# Antibody Fv design against a DUF6968 domain-containing protein

An arginine on one strand of the target offered a positive charge amid a site of hydrophobic side chains and loop backbone. The target was a DUF6968 domain-containing protein from Hyphomicrobiales, and the binder was an antibody Fv. All structures were computational predictions, and every outcome was calculated from the modelled interface rather than measured.

Target sequence: MLIATRILHIITGASRLPCEVRIHAPEHAGRSWKCRYEIDWPDGARSSAGHGMDAVQALTLTLHRIASDLYASPYHQQGALMFDTPGSGYGFPAIGNLRHRLVGQDATDDGK

Starting Fv: VH: EVQLQQSGPELVKPGASVKISCKASGYTFTNFNINWVKQSHGKSLEWIGDIFLLINRLSYNQKFKARATLTVDKSSSTAYMELRSLTSEDSAVYYCVKIGVSQPQPSLRYVWGTGTTVTVSS VL: DIVMTQSPASLAVSLGQRATISCRASKSVSDEYYTPVHWYQQKPGQPPKLLIYLASYLNSGVPVRFSGSGSGTDFTLNIHPVEEEDVATYYCQHAFDGTATFGSGTKLEIK

In silico complex, binder last:
Amino acid sequence: MLIATRILHIITGASRLPCEVRIHAPEHAGRSWKCRYEIDWPDGARSSAGHGMDAVQALTLTLHRIASDLYASPYHQQGALMFDTPGSGYGFPAIGNLRHRLVGQDATDDGK
Amino acid sequence: EVQLQQSGPELVKPGASVKISCKASGYTFTNFNINWVKQSHGKSLEWIGDIFLLINRLSYNQKFKARATLTVDKSSSTAYMELRSLTSEDSAVYYCVKIGVSQPQPSLRYVWGTGTTVTVSS
Amino acid sequence: DIVMTQSPASLAVSLGQRATISCRASKSVSDEYYTPVHWYQQKPGQPPKLLIYLASYLNSGVPVRFSGSGSGTDFTLNIHPVEEEDVATYYCQHAFDGTATFGSGTKLEIK
């Protein structure tokens, strides 16, 4: 069940390509919880999931995984990836070793 | 720092073709969008097309699509623009333009090539 | 398809005064959050230089006396105060809907 989306954009010059992030409701997975997400990269959609001890933790870890995927992408590295303005960040919470790579509002968001 | 060095001036006959090179230096070539722009003497700029190198996506201005071909040789970090069936109206300076972002202070950056003068004369 | 009509074609301004350059698109070149209109400066014998991107964002290294505004079809570049080094030709450009079109240019001179 789809619960949230965010449309990012990839600026290719004269064109702007959509890059949708889709988050699905956390589900029971035996003794744990699984929260699936998809990122529709122009070169191929990718799916993954966060896992947690309950639905909230699975969702939270999925948001962190999305941040990691966006910042590790070649689209971010070359500066083509955008949410609303160039360099304003993507609005997904990040932790750990990702912190030094954050830009814009992502770098200043301490509302963890 | 990225620099775009273009091939030298071309003097060609009507009906011929020209192939202009644009060599990038300063770092990784495959992570950029390369645009081609024409500027006729005393006239405005015209966009010819672009290639988004990460996924090899090509876009052309419809005015040029039948006569222009954009290609890339990634091993030599060189982009090419070929223009066919030349007329005197094709006499212009042609630029390659790279789009990228500097970090950690992201902004869109356009790095312009040195320009290539093409003269079509009979 | 989208025509960018730029005015005036030439402009003479006294040092320290304001220069205002207009650009009008034949149809909207923006959507709710994205306005891909850019402004360039070109000095004789040089390639164009990006000044303003996305209608209103100042490119890195460009003096704050340059500013851009507008949305939909109407766009403006302002230079205040005008300095001697600003003598150049200025171009607007849209990069919307898979194509890009430049304005015809505005030549700025000092009175």
């Amino acid at each position: 069940m789809l619960i949230a989306t965010r449309i990012l954009h990839i600026i290719t010059g004269a064109s702007r390509l959509p890059c949708e992030v889709r988050i699905h409701a956390p589900e029971h997975a035996g003794r744990s919880w699984k929260c699936r997400y998809e990122i529709d990269w122009p070169d191929g959609a990718r799916s993954s999931a966060g896992h947690g001890m309950d639905a909230v933790q699975a969702l939270t870890l999925t948001l962190h995984r999305i941040a990691s995927d966006l910042y590790a992408s070649p689209y971010h590295q070359q500066g083509a990836l955008m949410f609303d303005t160039p360099g304003s960040g993507y609005g997904f919470p990040a932790i750990g070793n990702l912190r030094h790579r954050l830009v814009g509002q992502d770098a200043t968001d301490d509302g963890k | 720092e990225v620099q775009l060095q273009q091939s030298g001036p071309e003097l060609v006959k009507p009906g011929a073709s020209v192939k202009i090179s644009c060599k990038a230096s300063g770092y990784t070539f495959t992570n950029f969008n390369i645009n081609w722009v024409k500027q006729s003497h005393g006239k405005s700029l015209e966009w010819i097309g672009d290639i988004f190198l990460l996924i090899n996506r090509l876009s052309y201005n419809q005015k040029f699509k039948a006569r222009a071909t954009l290609t890339v040789d990634k091993s030599s970090s060189t982009a090419y623009m070929e223009l066919r069936s030349l007329t005197s109206e094709d006499s212009a300076v042609y630029y390659c333009v790279k789009i990228g972002v500097s970090q950690p202070q992201p902004s869109l950056r356009y790095v312009w090539g040195t320009g290539t003068t093409v003269t079509v004369s009979s | 398809d989208i025509v960018m009509t730029q005015s005036p074609a030439s402009l003479a301004v006294s040092l320290g005064q304001r220069a205002t350059i207009s650009c009008r698109a034949s149809k909207s070149v923006s959507d709710e959050y994205y306005t891909p209109v850019h402004w360039y400066q070109q000095k004789p014998g040089q390639p164009p230089k990006l000044l303003i991107y996305l209608a209103s964002y100042l490119n890195s290294g460009v003096p704050v006396r340059f500013s851009g505004s507008g949305s939909g079809t109407d766009f403006t570049l302002n230079i205040h105060p005008v300095e001697e080094e600003d003598v150049a030709t200025y171009y607007c450009q849209h990069a919307f809907d898979g194509t890009a079109t430049f304005g015809s240019g505005t030549k700025l001179e000092i009175k």

Numbering runs sequentially along each chain. Binder residues carry the prefix VH or VL, and all others belong to the target.

In the starting design, which served as the first lead, VL Asp31 formed a salt bridge with that arginine, Arg16. CDR-H2 lay against the Pro74–Gln78 helix, CDR-L2 covered Thr85 and Pro86, and CDR-L3 hydrogen-bonded to Ala14.

## 1. VH F52G

VH F52G ranked lower than the starting design. The phenylalanine in CDR-H2 had packed against Ile10, Thr12, Tyr75, Gln78 and Ala80, whereas glycine kept no steady contact. Removing the ring probably left this largely nonpolar patch unfilled, and small rearrangements nearby did not compensate.

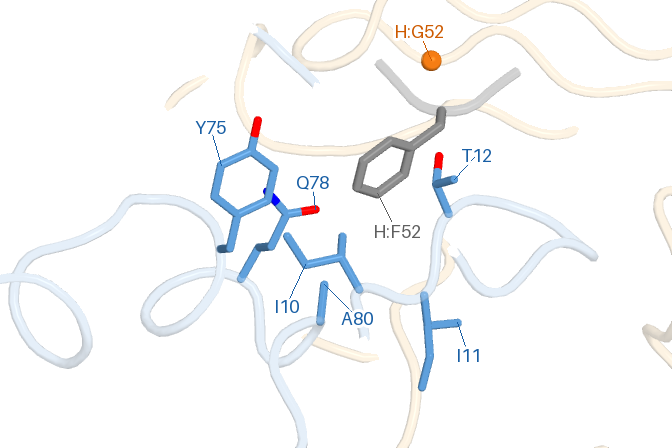
VH F52G is shown near Ile10, Thr12, Tyr75, Gln78 and Ala80, with the old side chain gray, the new one orange and target residues blue. The close-ups each come from a single predicted structure, whose polar contacts are dashed; only those that persist from model to model count as bonds in the text.

## 2. VL Y34E

With VL Y34E, predicted affinity decreased sharply. The CDR-L1 tyrosine had rested on Ile11, Arg16 and Met82, but the glutamate variant could not be docked with confidence, so its contacts were unknown. A carboxylate might seem suited to Arg16, yet it was presumably a poor substitute for a ring beside two hydrophobic side chains.

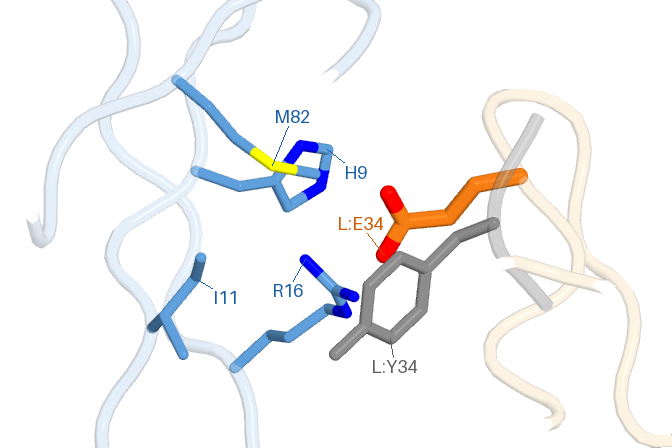
VL Y34E is shown with His9, Ile11, Arg16 and Met82.

## 3. VH I55F and VL G98S

Together, VH I55F and VL G98S scored below the current lead. VH Phe55 kept the isoleucine's contacts with Pro42 and Asp43 and also reached Leu17 and Tyr75. VL Ser98 preserved the backbone hydrogen bond to Ala14 and added a bond to Ser15. These gains did not explain the decline, and neither mutation was tested alone.

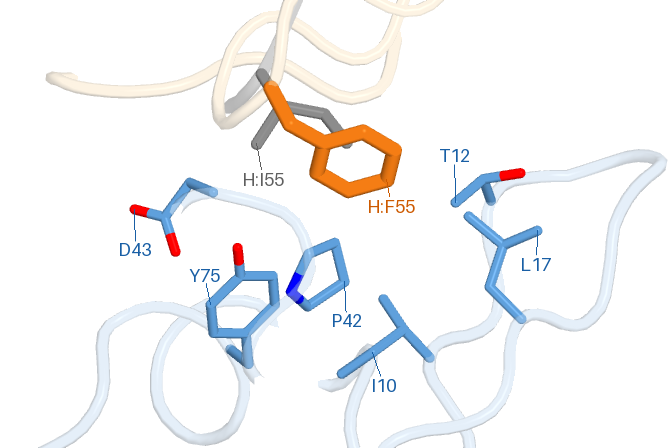
VH I55F is shown with Leu17, Pro42, Asp43 and Tyr75.

## 4. VH S102N

VH S102N was predicted to be advantageous. The serine in CDR-H3 had made no lasting contact. Asparagine packed against Gly79, formed a backbone-to-backbone hydrogen bond with it, and bonded to the backbones of Leu81 and Gly87. Its longer amide side chain, able to both donate and accept hydrogen bonds, probably reached loop backbone that serine could not. VL Asp97 also gained a backbone bond to Ala14. This variant became the current lead.

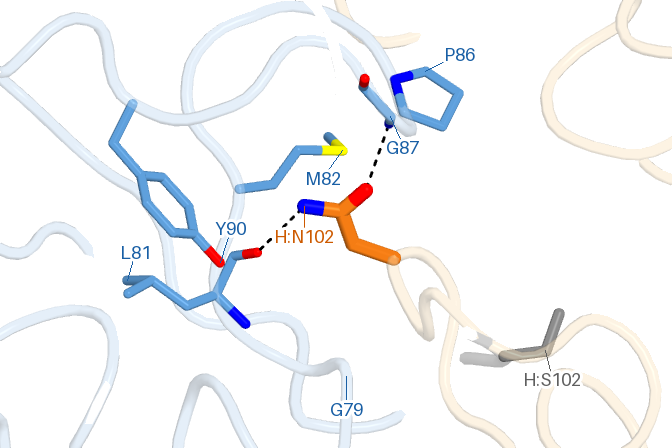
VH S102N is shown with Gly79, Leu81, Met82 and Gly87, with the old binder overlaid on the new pose.

## 5. VL E32W

VL E32W ranked lower than the current lead. Neither glutamate nor tryptophan engaged the target steadily from this CDR-L1 position, and VH Arg57 lost its contact with Thr12. The large ring apparently found nothing to cover, though the contacts gave no clear cause for the drop.

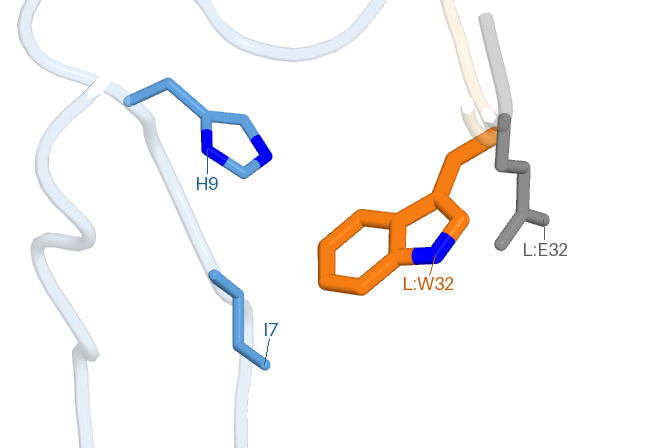
VL E32W is shown near Ile7 and His9.

## 6. VL Y34F

Predicted affinity increased with VL Y34F. Phenylalanine retained the tyrosine's packing on Ile11, Arg16 and Met82 and extended it to His9 and Asp84. VL Tyr33 gained contacts with His9 and Arg16, and VL Leu54 with Met82, although VH Asp50 lost its bond to Ala14. Given the glutamate result, the ring seemed to be the useful part, and shedding the hydroxyl may have eased its burial. The mutation was carried forward.

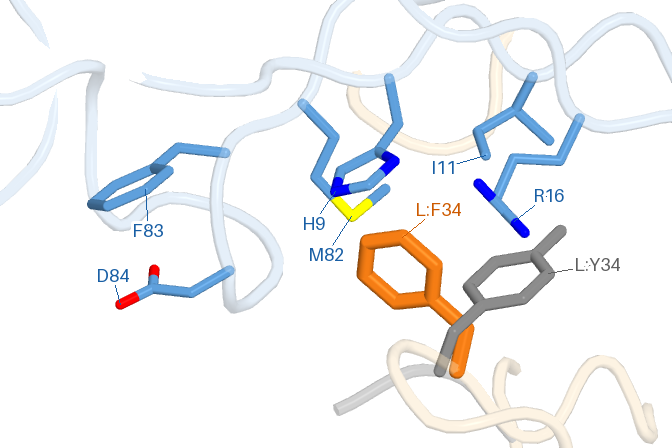
VL Y34F is shown with His9, Ile11, Arg16, Met82 and Asp84.

## 7. VH L53D and VL P36L

The variant combining VH L53D and VL P36L scored above the current lead and replaced it. VH position 53 stayed clear of the target with either side chain. In CDR-L1, leucine packed on Ile11, a natural hydrophobic partner that proline had not engaged. VH Asn33 shifted its hydrogen bond from the backbone of Thr12 to that of Gly13, where VH Asp50 and VH Ile99 now also packed. The leucine offered the more direct explanation, but the two contributions were not separated.

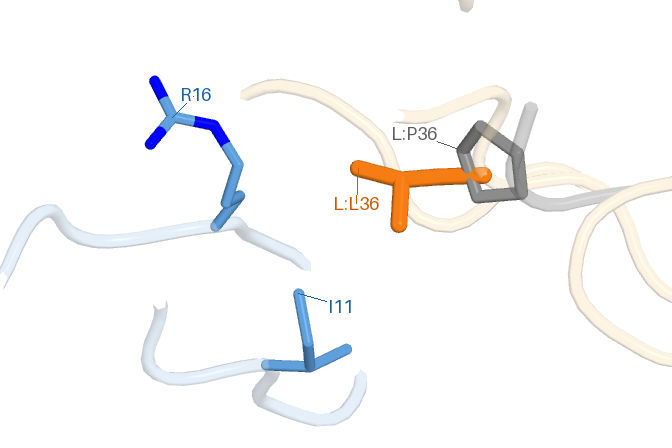
VL P36L is shown with Ile11 and Arg16.

## 8. VH S107G

VH S107G was predicted to be strongly damaging. Glycine formed a backbone hydrogen bond with Pro86, where serine had had no steady contact. However, VH Asn33 lost its hold on Thr12 and Gly13, and VH Phe52 came away from Gln78. Glycine's flexibility may have let CDR-H3 rearrange at the expense of neighbouring contacts.

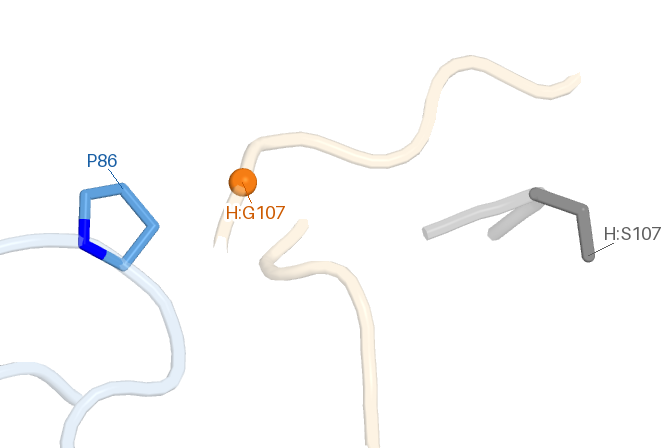
VH S107G is shown with Pro86, with the old binder overlaid on the new pose.

## 9. VH S107G and VL Y57N

Pairing VH S107G with VL Y57N ranked far lower than the current lead. VH Gly107 again bonded to Pro86, while VH Asn33 and VH Asp50 both lost Gly13. In CDR-L2, the tyrosine had covered Thr85 and Pro86, but the smaller asparagine only grazed Thr85. Since VH S107G had fared badly alone, the cost of losing that ring remained uncertain.

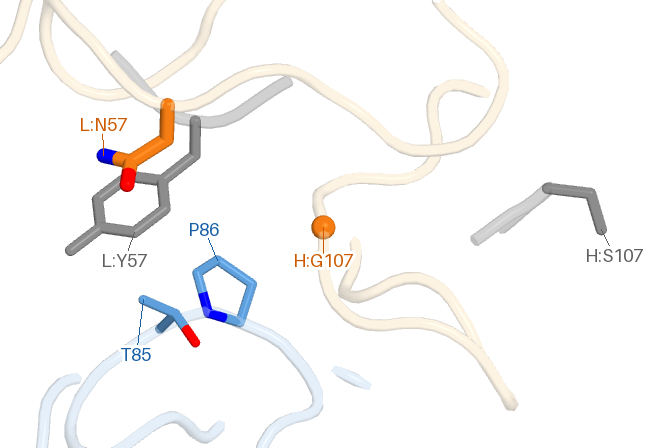
VL Y57N and VH S107G are shown with Thr85 and Pro86, with the old binder overlaid on the new pose.

## 10. VH R109I

VH R109I brought a large decrease in predicted affinity. Neither arginine nor isoleucine made steady contact, yet VH Asn33 separated from Thr12 and Gly13, and VH Asp50 from Gly13. The effect seemed indirect, perhaps because the branched, nonpolar side chain altered how CDR-H3 sat against the adjacent loops.

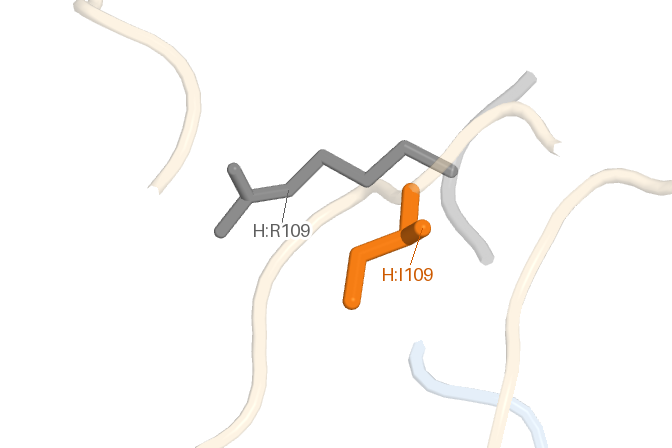
VH R109I is shown with no target residue close enough to be drawn.

## 11. VL S30T

VL S30T was predicted to be tolerated, scoring about level with the current lead. Both small hydroxyl side chains stayed off the target, and VH Gln103 merely traded a hydrogen bond to the Gln78 backbone for one to Gly79. The mutation was not kept.

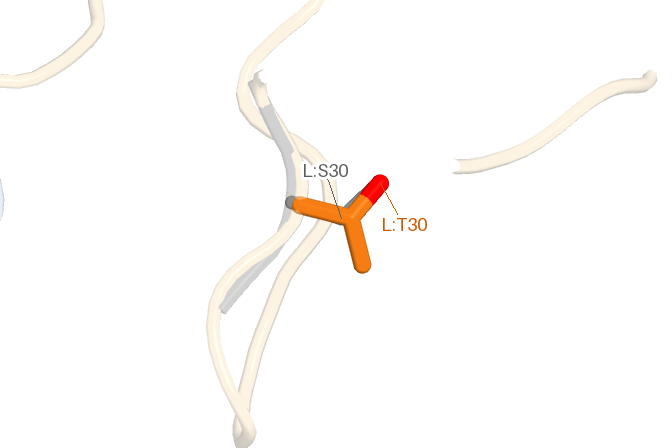
VL S30T is shown with no target residue within drawing range.

## 12. VH G100V and VL F34Y

VH G100V with VL F34Y scored far below the current lead. VH Gly100 had brushed Gln78 and Gly79, and valine brushed only Gln78. VL Tyr34 kept the phenylalanine's packing and added a hydrogen bond to the Asp84 backbone. Meanwhile, VH Asn33 and VH Asp50 lost Gly13, and VH Phe52 lost Ala80. Valine may have crowded CDR-H3, but tyrosine had already ranked below phenylalanine, so the blame could not be apportioned.

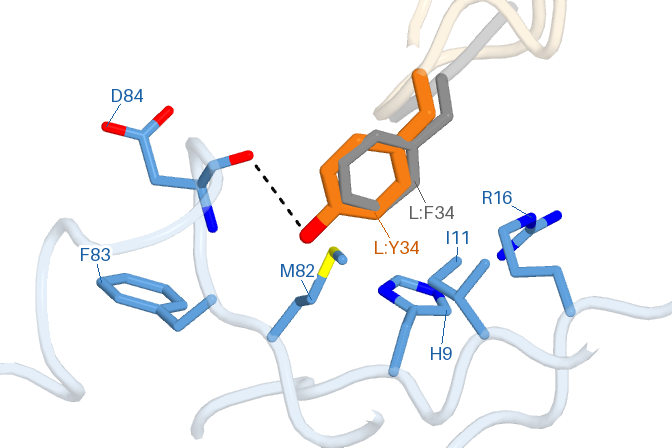
VL F34Y is shown with His9, Ile11, Arg16, Met82 and Asp84.

## 13. VH Y110R

Predicted affinity decreased steeply with VH Y110R. The CDR-H3 tyrosine had no stable target contact, and arginine only skimmed Thr12. New hydrogen bonds from VH Asn35 to Gly13 and from VH Asn102 to Gln77 did not offset the other changes: VH Asn33 lost Thr12 and Gly13, and VH Phe52 lost Ala80. The ring may have supported the binding loops from within the Fv.

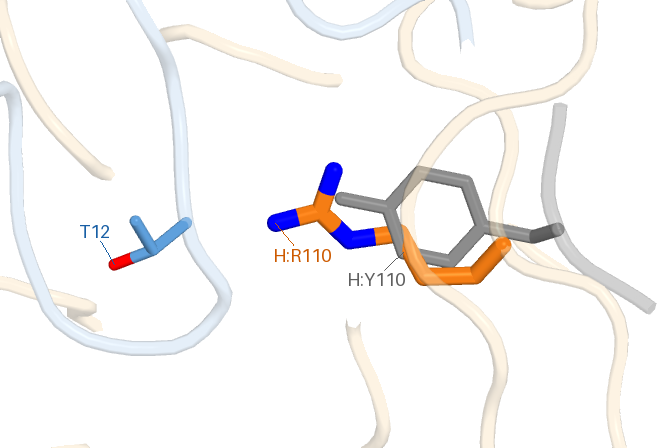
VH Y110R is shown with Thr12.

## 14. VH S107G and VH Y110R

Combined, VH S107G and VH Y110R ranked lower than the current lead. Like the residues they replaced, neither made steady contact. Hydrogen bonds from VH Asn33 to Gly13 and from VH Gln103 to Gln77 disappeared, as did the packing of VL Leu54 on Pro86. The decline was smaller than for either mutation alone, which the contacts did not explain.

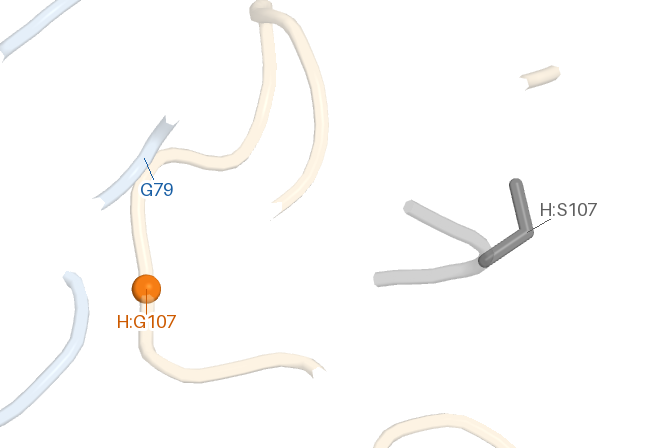
VH S107G is shown with Gly79, with the old binder overlaid on the new pose.

## The resulting design and the target's preferences

The best design was variant 7, carrying VH L53D, VH S102N, VL Y34F and VL P36L. It ranked far higher than the starting design, and its interface was predicted with confidence.

Final Fv: VH: EVQLQQSGPELVKPGASVKISCKASGYTFTNFNINWVKQSHGKSLEWIGDIFDLINRLSYNQKFKARATLTVDKSSSTAYMELRSLTSEDSAVYYCVKIGVNQPQPSLRYVWGTGTTVTVSS VL: DIVMTQSPASLAVSLGQRATISCRASKSVSDEYFTLVHWYQQKPGQPPKLLIYLASYLNSGVPVRFSGSGSGTDFTLNIHPVEEEDVATYYCQHAFDGTATFGSGTKLEIK

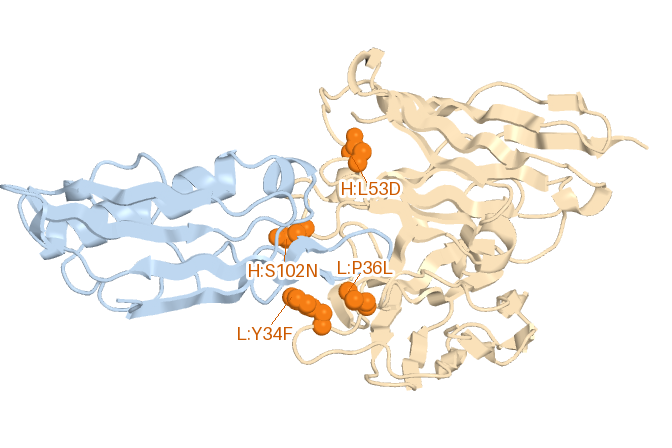
The whole final complex is shown with the target pale blue, the binder pale orange and the side chains that differ from the start as orange spheres.

The predictions favored an aromatic ring at VH 52, against Ile10, Tyr75 and Ala80, and another at VL 34, against Ile11, Arg16 and Met82, where phenylalanine outranked tyrosine. At VH 102 they favored an amide that could bond to the backbone of Leu81 and Gly87. The best design also placed VL Leu36 on Ile11, VL Asp31 against Arg16 and VL Tyr57 over Thr85 and Pro86, although none of these was tested in isolation.

The predictions disfavored removing either key ring, adding tryptophan at VL 32, and replacing VH Ser107, VH Arg109 or VH Tyr110 with the residues tried. Those CDR-H3 positions made no steady target contact, yet every variant that changed them lost the hydrogen bond between VH Asn33 and Gly13. Extra contacts at a mutated position were no guarantee of improvement, and the predictions favored keeping the fit around Gly13 intact.